An arginine near the C-terminus stood out in this site on a LuxR C-terminal-related transcriptional regulator from Streptomycetaceae: its charge attracted acidic partners, while its long stem offered a surface for packing. The binder was an antibody Fv, with heavy (HC) and light (LC) chains each numbered sequentially. All structures and changes in binding were computed, and none was checked by measurement.

Target sequence: MTHDHLDRLRIAADRTKGLSRRRAEVLDLIGKDFSNQEIAALLQIEERTVKAHTAALFEQLGVGSRIQLAQAALLCRLEDCT

Starting design: VH: EVQLVESGGGLVQPGGSLRLSCAASGFDIGRVDIHWVRQAPGKGLEWLGEIFAKIGSTDYADSVKGRFTISADTSKNTAYLQMNSLRAEDTAVYYCARSPGSFSRRYFDYWGQGTLVTVSS VL: DIQMTQSPSSLSASVGDRVTITCRASQDIEDDLAWYQQKPGKAPKLLIYSASTLQSGVPSRFSGSGSGTDFTLTISSLQPEDFATYYCQQGYSRRLTFGQGTKVEIK

Predicted structure:
Amino acid sequence: MTHDHLDRLRIAADRTKGLSRRRAEVLDLIGKDFSNQEIAALLQIEERTVKAHTAALFEQLGVGSRIQLAQAALLCRLEDCT
Amino acid sequence: EVQLVESGGGLVQPGGSLRLSCAASGFDIGRVDIHWVRQAPGKGLEWLGEIFAKIGSTDYADSVKGRFTISADTSKNTAYLQMNSLRAEDTAVYYCARSPGSFSRRYFDYWGQGTLVTVSS
Amino acid sequence: DIQMTQSPSSLSASVGDRVTITCRASQDIEDDLAWYQQKPGKAPKLLIYSASTLQSGVPSRFSGSGSGTDFTLTISSLQPEDFATYYCQQGYSRRLTFGQGTKVEIK
């Protein structure tokens, strides 16, 4: 993991403080390696709604992949950024 | 069927140690948070701490921090509560419980039956 | 820590009565409030989460309401099996806290 990659993840983790409760819940579940279908079932919402939240998470956290979302979620849990 | 089973309770002298187990079945403990909650005789519920077993991250109530350690073994689908430097006020029924899904919204949909720890000389 | 204060501490009621239990948080917890029922010698059982969402398998006579700091559990028509102690719990902060409990006695 490169220095620049870690810096982007730390910025993303810090930005989680501005998430809505629903988007924080979706991010937490992405960090737990749940699929969109599993997240939809757990939150009792439609899969298309999960996809919309995921798209918003990319923009709000400034990351480009689901793997980076998961890494940001896990970093936030380890460093207690909320 | 989701189930949690605590074990390892018993009688221990003050200053002693005890290890509790929370055996989970019907779900993967790596996909939820496992929490420990205790209830002193005739008293209410007190949250003690949690673990996210996938990465080993933990958090503790101030009342037990430094004396209690939560761990997990995902290959056995089991969480543990190591209790050290036990005091009379630690006498309680100890429960493990799961919080489904998110760290951002914690509630306990399944609880074990509890195991009694008595700290007495 | 967020303090959770239940009222009343205990009550007696007859079968068929409407029972209301309140829970107040020391700060805004949005809707992150759960209610549990506990019978003597048993583990707590989840009744309601997210302030008003009924857990699967829980009878519809149980309902929850409120947001922010003031929350209510209502039993619309008390049944003999509802004799128990009821707890509220906030999940908003990292350090979870419970109310002190409300004991419901059936006359």

In the starting model, that arginine, target R77, formed salt bridges with HC D33 and E50 and was flanked by HC F52, I55 and F103. HC R31 paired with target E38, CDR-H3 hydrogen-bonded to target D28, and LC E30 and D32 paired with target R21.

## Aromatics in CDR-H2 and CDR-H3

HC S57Y/P100F with LC E30D was predicted to bind more tightly and was carried forward. HC Y57 replaced a hydrogen bond to target R77 with packing. HC P100 had made no steady contact, whereas phenylalanine lay against target F34 and L42 and hydrogen-bonded through its backbone to target K32. The shorter LC D30 lost the salt bridge to target R21. Added hydrophobic burial plausibly outweighed that loss, although no edit was isolated.

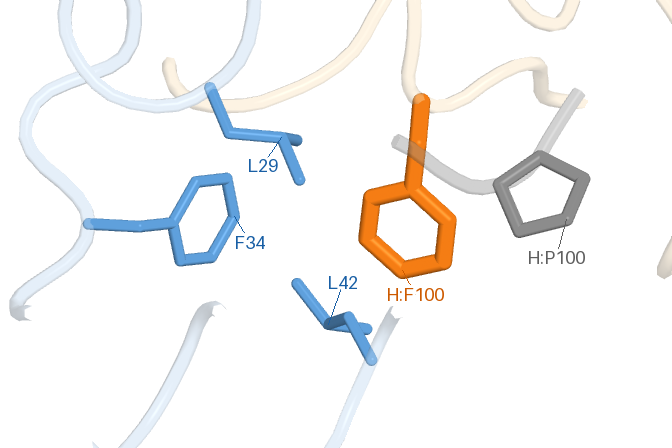
HC P100F beside target L29, F34 and L42, with the old side chain gray, the new one orange and target residues blue. Throughout, dashed lines are the polar contacts of just the one model drawn; the text goes by what most predictions agree on, which may be fewer bonds.

## Three heavy-chain positions

HC D33Y/G101K/F103H ranked far worse than the best design so far, and no reliable complex was modelled. HC D33 had paired with target K32 and R77, and HC F103 had packed against target A24, L27, D28, A73 and C76. Losing the acid, making the ring more polar, or replacing the lightly contacting HC G101 with a lysine near target K32 could each have contributed.

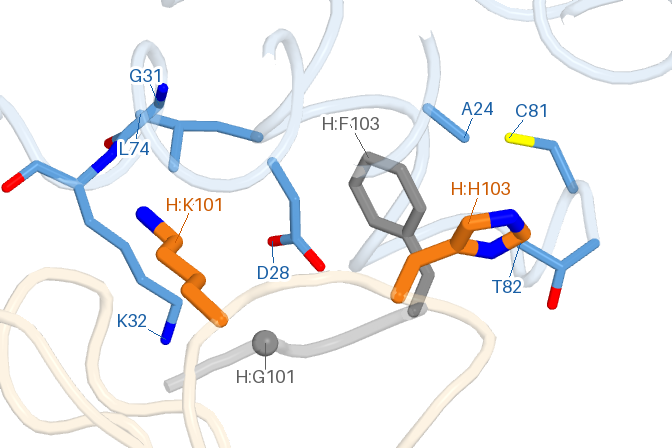
HC F103H and G101K, laid onto the earlier pose, near target A24, D28, G31 and K32.

## Serine at HC 100

With HC F100S alone, predicted affinity decreased sharply and the binding mode became uncertain. Serine was too small and polar to cover target F34 and L42 as the ring had, and it may also have left CDR-H3 less ordered.

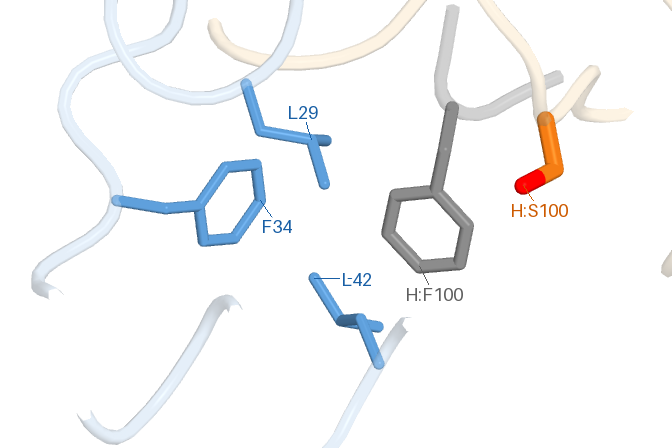
HC F100S, laid onto the earlier pose, beside target L29, F34 and L42.

## Amides on both chains

The calculation strongly disfavored HC F103N with LC D32Q/S50Q and gave no dependable pose. Asparagine put a polar group where HC F103 had met a largely nonpolar patch. LC D32Q removed a charge that had paired with target R21, a residue LC S50 had only grazed. The effects could not be separated.

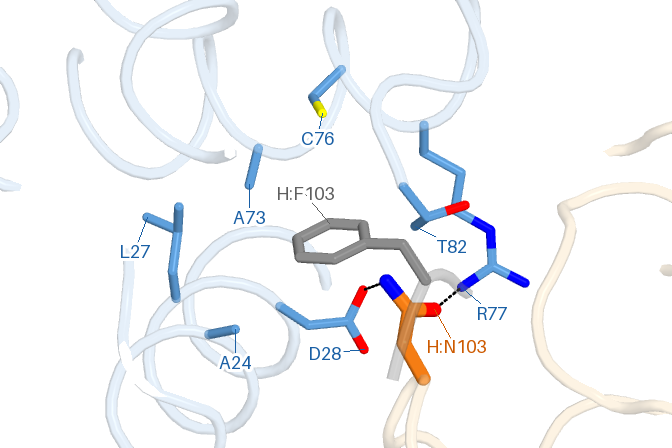
HC F103N among target A24, L27, D28, A73 and C76.

## Tyrosine at HC 103

HC F103Y was predicted to bind far more weakly. The ring kept its contact with target C76 but left target A24, L27, D28 and A73, instead touching target T82 and hydrogen-bonding to the target R77 backbone. Its backbone bond to target D28 also disappeared. The original niche apparently could not accommodate an added hydroxyl.

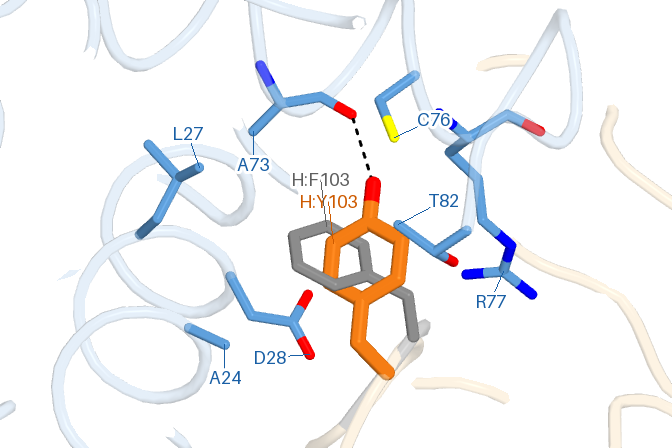
HC F103Y with target A24, D28, A73, C76, R77 and T82.

## Redistributing side-chain bulk

HC F52A/I55F/G101A/F103G ranked far worse and could not be placed with confidence. It removed both the HC F52 ring from target K32 and L74 and the HC F103 ring from its niche. Neither a larger residue at HC 55, where isoleucine had covered target L74, R77 and L78, nor a methyl at HC 101 appeared to compensate.

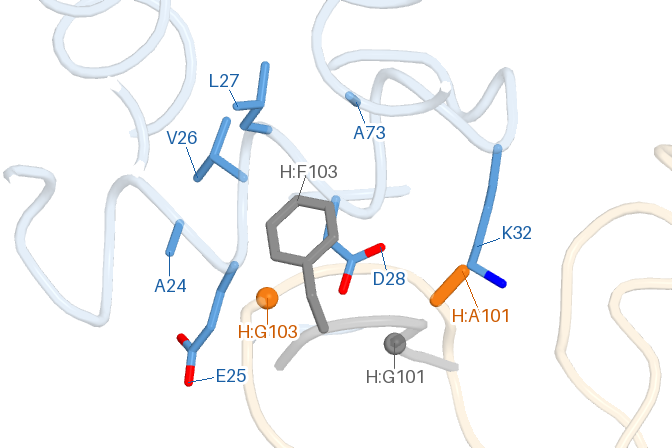
HC F103G and G101A, laid onto the earlier pose, near target A24, L27, D28 and K32.

## Aspartates and a threonine

Predicted affinity fell steeply with HC V32D/Y57D/S102T, for which no trustworthy pose emerged. HC V32 had scarcely reached target K32, so its replacement may have disturbed CDR-H1 itself. HC Y57D removed a ring from target R77. Threonine may have crowded HC 102, where serine had hydrogen-bonded to target D28, K32 and R77.

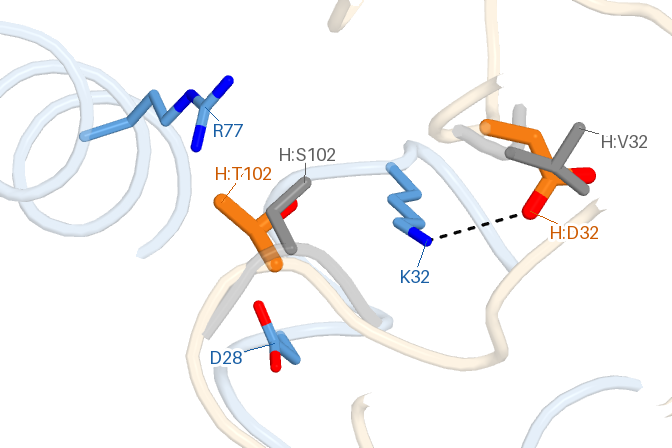
HC S102T and V32D near target D28, K32 and R77.

## Leucine at HC 100

HC F100L was favored by the calculation and became the best design so far. Leucine retained packing on target L42 but gave up target F34 and the backbone bond to target K32. Elsewhere, LC S50 gained a hydrogen bond to target R21, and LC R94 one to the target R77 backbone. The local contacts did not explain the gain; a small adjustment across the interface may have.

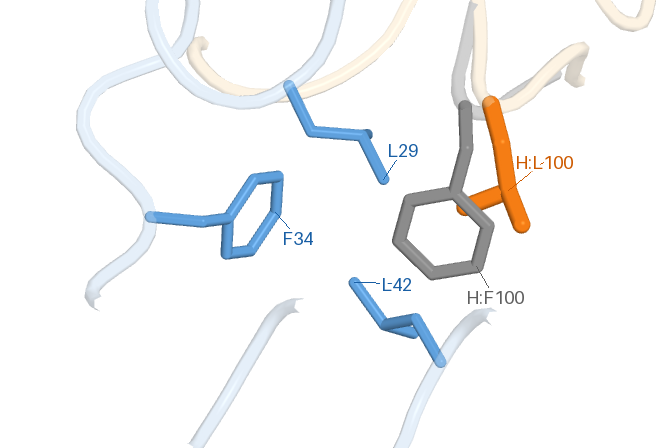
HC F100L beside target L29, F34 and L42.

## Larger side chains at three positions

The modelled interface deteriorated greatly with HC F52W/S102Y and LC D32E. HC W52 added contacts with target G31 and R77. HC Y102 reached target C76, D80 and T82 but lost the serine's bonds to target K32 and R77. LC E32 no longer paired with target R21, and HC E50 lost its salt bridge to target R77. Broader packing seemed a poor exchange for these polar interactions.

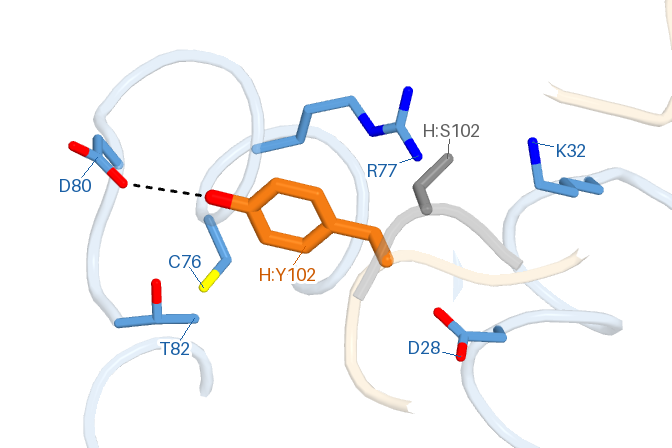
HC S102Y with target D28, K32, C76, R77, D80 and T82.

## Along CDR-H3

Predicted affinity increased with HC G101L/R106K/F108L, and all three edits were kept. Where glycine had hardly touched the target, HC L101 packed against target E25, D28 and L29, although HC D33 lost its salt bridge to target K32. HC K106 remained a positive charge near target R77, and HC 108 made no steady contact before or after. The new packing was the likeliest source of the gain.

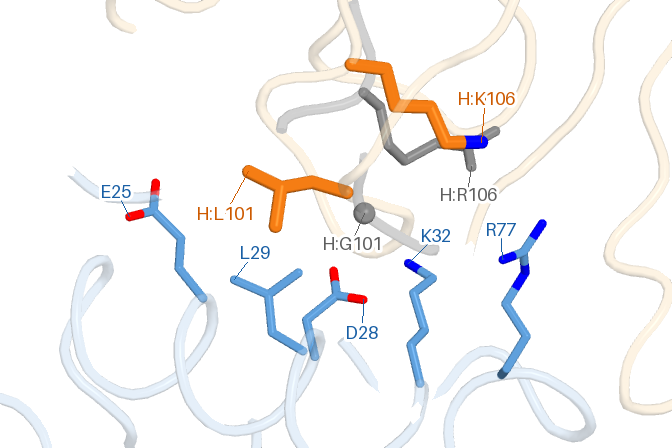
HC G101L and R106K with target E25, D28, L29, K32 and R77.

## Edits across the heavy-chain loops

HC R31M/F52L/L100T/K106L was strongly disfavored, with no credible pose. Methionine could not reproduce the salt bridge from HC R31 to target E38. HC F52L removed a ring from target K32, L74 and R77, and HC L100T introduced a smaller, more polar residue. Any relief of repulsion between HC K106 and target R77 was apparently insufficient.

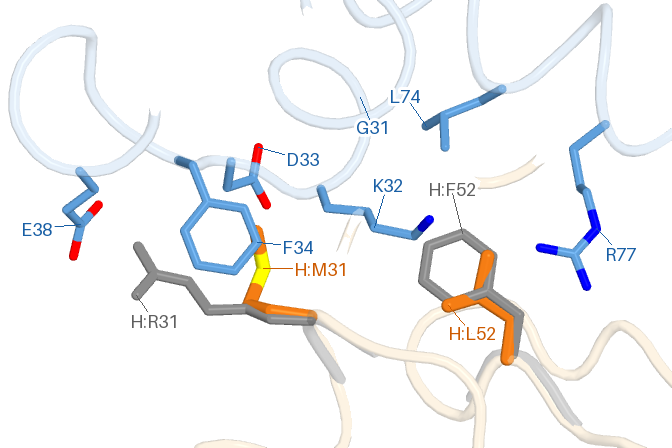
HC R31M and F52L, laid onto the earlier pose, near target K32, F34, E38, L74 and R77.

## Glycine at HC 101

The single reversion HC L101G ranked far worse. Packing against target E25, D28 and L29 dwindled to glancing contact with target D28 and K32, and recovery of the salt bridge from HC D33 to target K32 did not make up for it. This isolated HC L101 as a major contributor, probably through burial of the helix surface and perhaps by stiffening the loop.

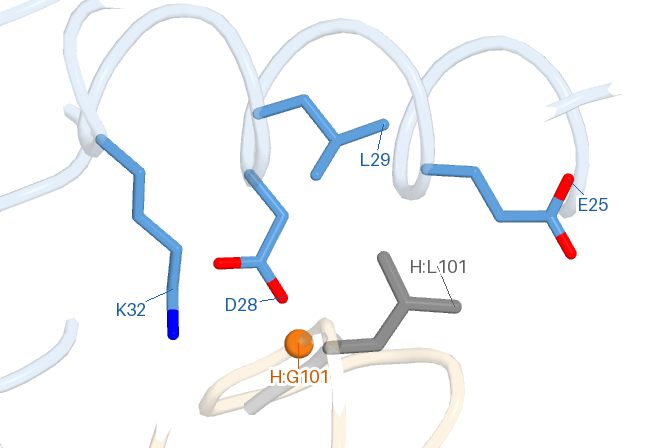
HC L101G beside target E25, D28, L29 and K32.

## Tryptophan and proline in CDR-H3

HC Y57T/L100W/L101P was predicted to bind more weakly, in a shifted pose. HC T57 still packed on target R77. HC P101 left target E25 and D28 for target F34 and L42 and took over the backbone bond to target K32, while HC W100 only brushed target L42. The salt bridge from HC D33 to target R77 was lost, suggesting that the reshaped loop had displaced other contacts.

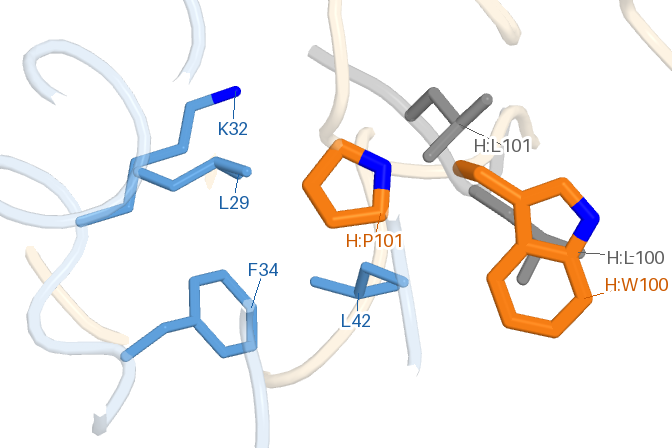
HC L101P and L100W near target L29, K32, F34 and L42, with the old binder laid onto the new pose.

## CDR-H1, H2 and H3 together

The calculation disfavored HC R31K/F52W/L100Q/L101F. HC K31 kept the arginine's contacts with target D33 and F34 but lost the salt bridge to target E38. The other edits extended packing: HC W52 to target G31, HC Q100 to target L29 and F34, and HC F101 to target L43. The missing ion pair, or an amide against a hydrophobic surface, may have outweighed these additions.

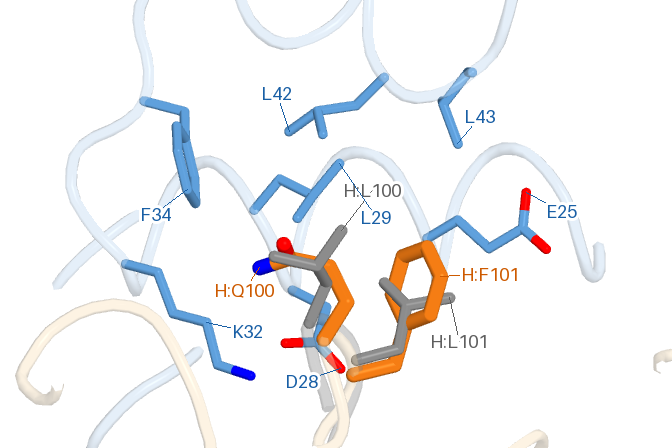
HC L101F and L100Q with target E25, D28, L29, F34, L42 and L43.

## CDR-H3 with CDR-L1 and L3

The modelled interface improved with HC L100F/S104G and LC D31K/S93N, and this variant was carried forward. HC F100 kept the backbone bond to target K32 and again covered target F34 and L42. HC G104 just reached target R21, LC K31 lost the aspartate's salt bridge to that residue, and LC N93 made no steady contact. Framework residue LC Y49 gained a hydrogen bond to target Q44. Since leucine had earlier ranked above phenylalanine at HC 100, the gain may have depended on HC L101 or the accompanying edits.

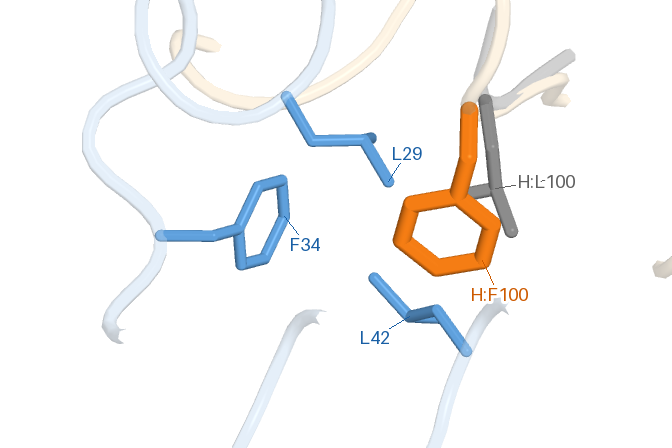
HC L100F beside target L29, F34 and L42.

## An acid at HC 52

Predicted affinity dropped greatly with HC R31G/F52D/F100L, and the pose moved. HC D52 formed salt bridges with target K32 and R77, but HC G31 lost the arginine's bonds to target D33 and E38, and HC L100 left target F34 and L42. CDR-H2 also withdrew from target L74 and L78. The new ion pairs apparently could not replace the lost bonds and packing.

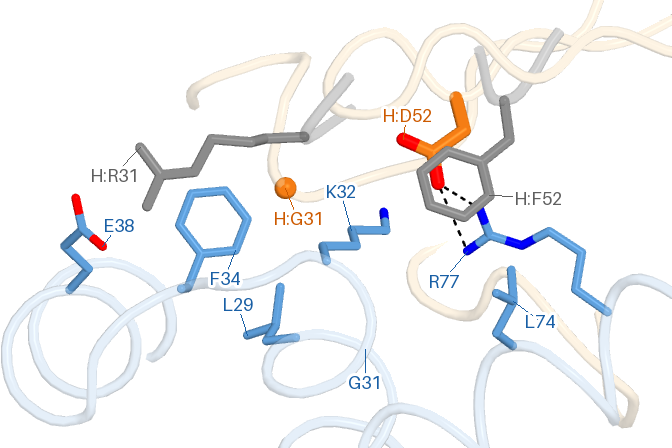
HC F52D and R31G with target K32, F34, E38, L74 and R77.

## Two tyrosines and a glycine

HC Y57I/G104Q with LC Y49K ranked far worse, and its placement was unreliable. The edits removed the flat ring against target R77 and the tyrosine that had hydrogen-bonded to target Q44. Glutamine may also have crowded target R21 or restricted CDR-H3. No single cause could be assigned.

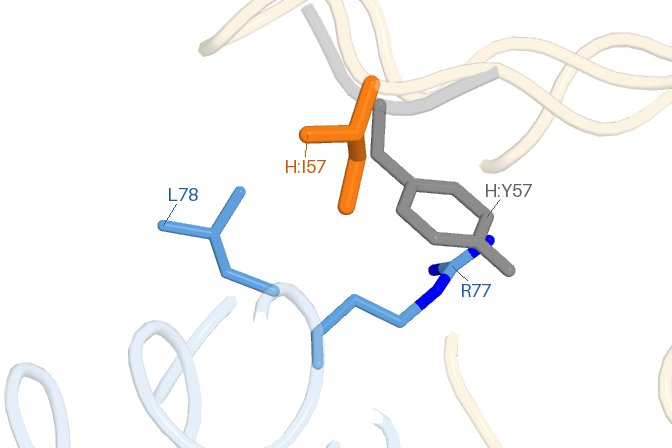
HC Y57I, laid onto the earlier pose, beside target R77 and L78.

## The resulting design

The best design overall carried HC S57Y/P100F/G101L/S104G/R106K/F108L and LC E30D/D31K/S93N. It was predicted to bind far more tightly than the starting design, with a confidently modelled interface.

Final design: VH: EVQLVESGGGLVQPGGSLRLSCAASGFDIGRVDIHWVRQAPGKGLEWLGEIFAKIGYTDYADSVKGRFTISADTSKNTAYLQMNSLRAEDTAVYYCARSFLSFGRKYLDYWGQGTLVTVSS VL: DIQMTQSPSSLSASVGDRVTITCRASQDIDKDLAWYQQKPGKAPKLLIYSASTLQSGVPSRFSGSGSGTDFTLTISSLQPEDFATYYCQQGYNRRLTFGQGTKVEIK

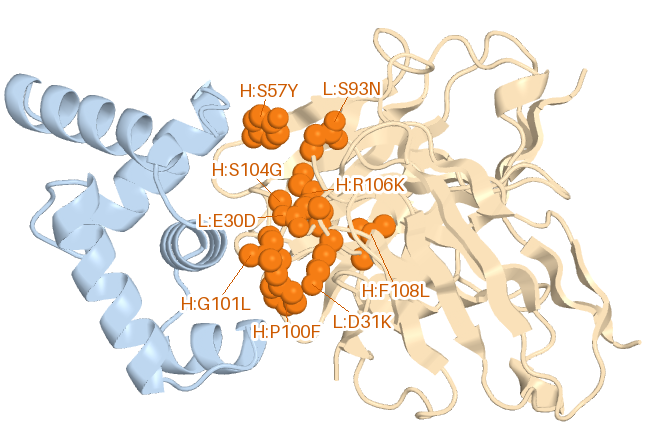
The final complex, with the target pale blue, the binder pale orange and side chains that differ from the start as orange spheres.

The predictions favored a hydrophobic CDR-H3, and single edits gave the clearest evidence. HC 100 suited phenylalanine or leucine facing target L42, HC 101 suited leucine across target E25, D28 and L29, and HC 103 suited phenylalanine near target D28 and C76. Serine, glycine and tyrosine, respectively, were strongly disfavored there.

The remaining preferences were less certain, resting on combined edits or retained contacts. Target R77 was held by acids at HC 33 and 50, rings at HC 52 and 57, and a small hydrogen-bonding serine at HC 102, with HC I55 covering nearby target L74 and L78. At the edges, HC R31 paired with target E38, LC R94 with target D80, and LC D30 and D32 with target R21 in the final model. The calculations argued against stripping the central rings or trading established salt bridges for extra bulk.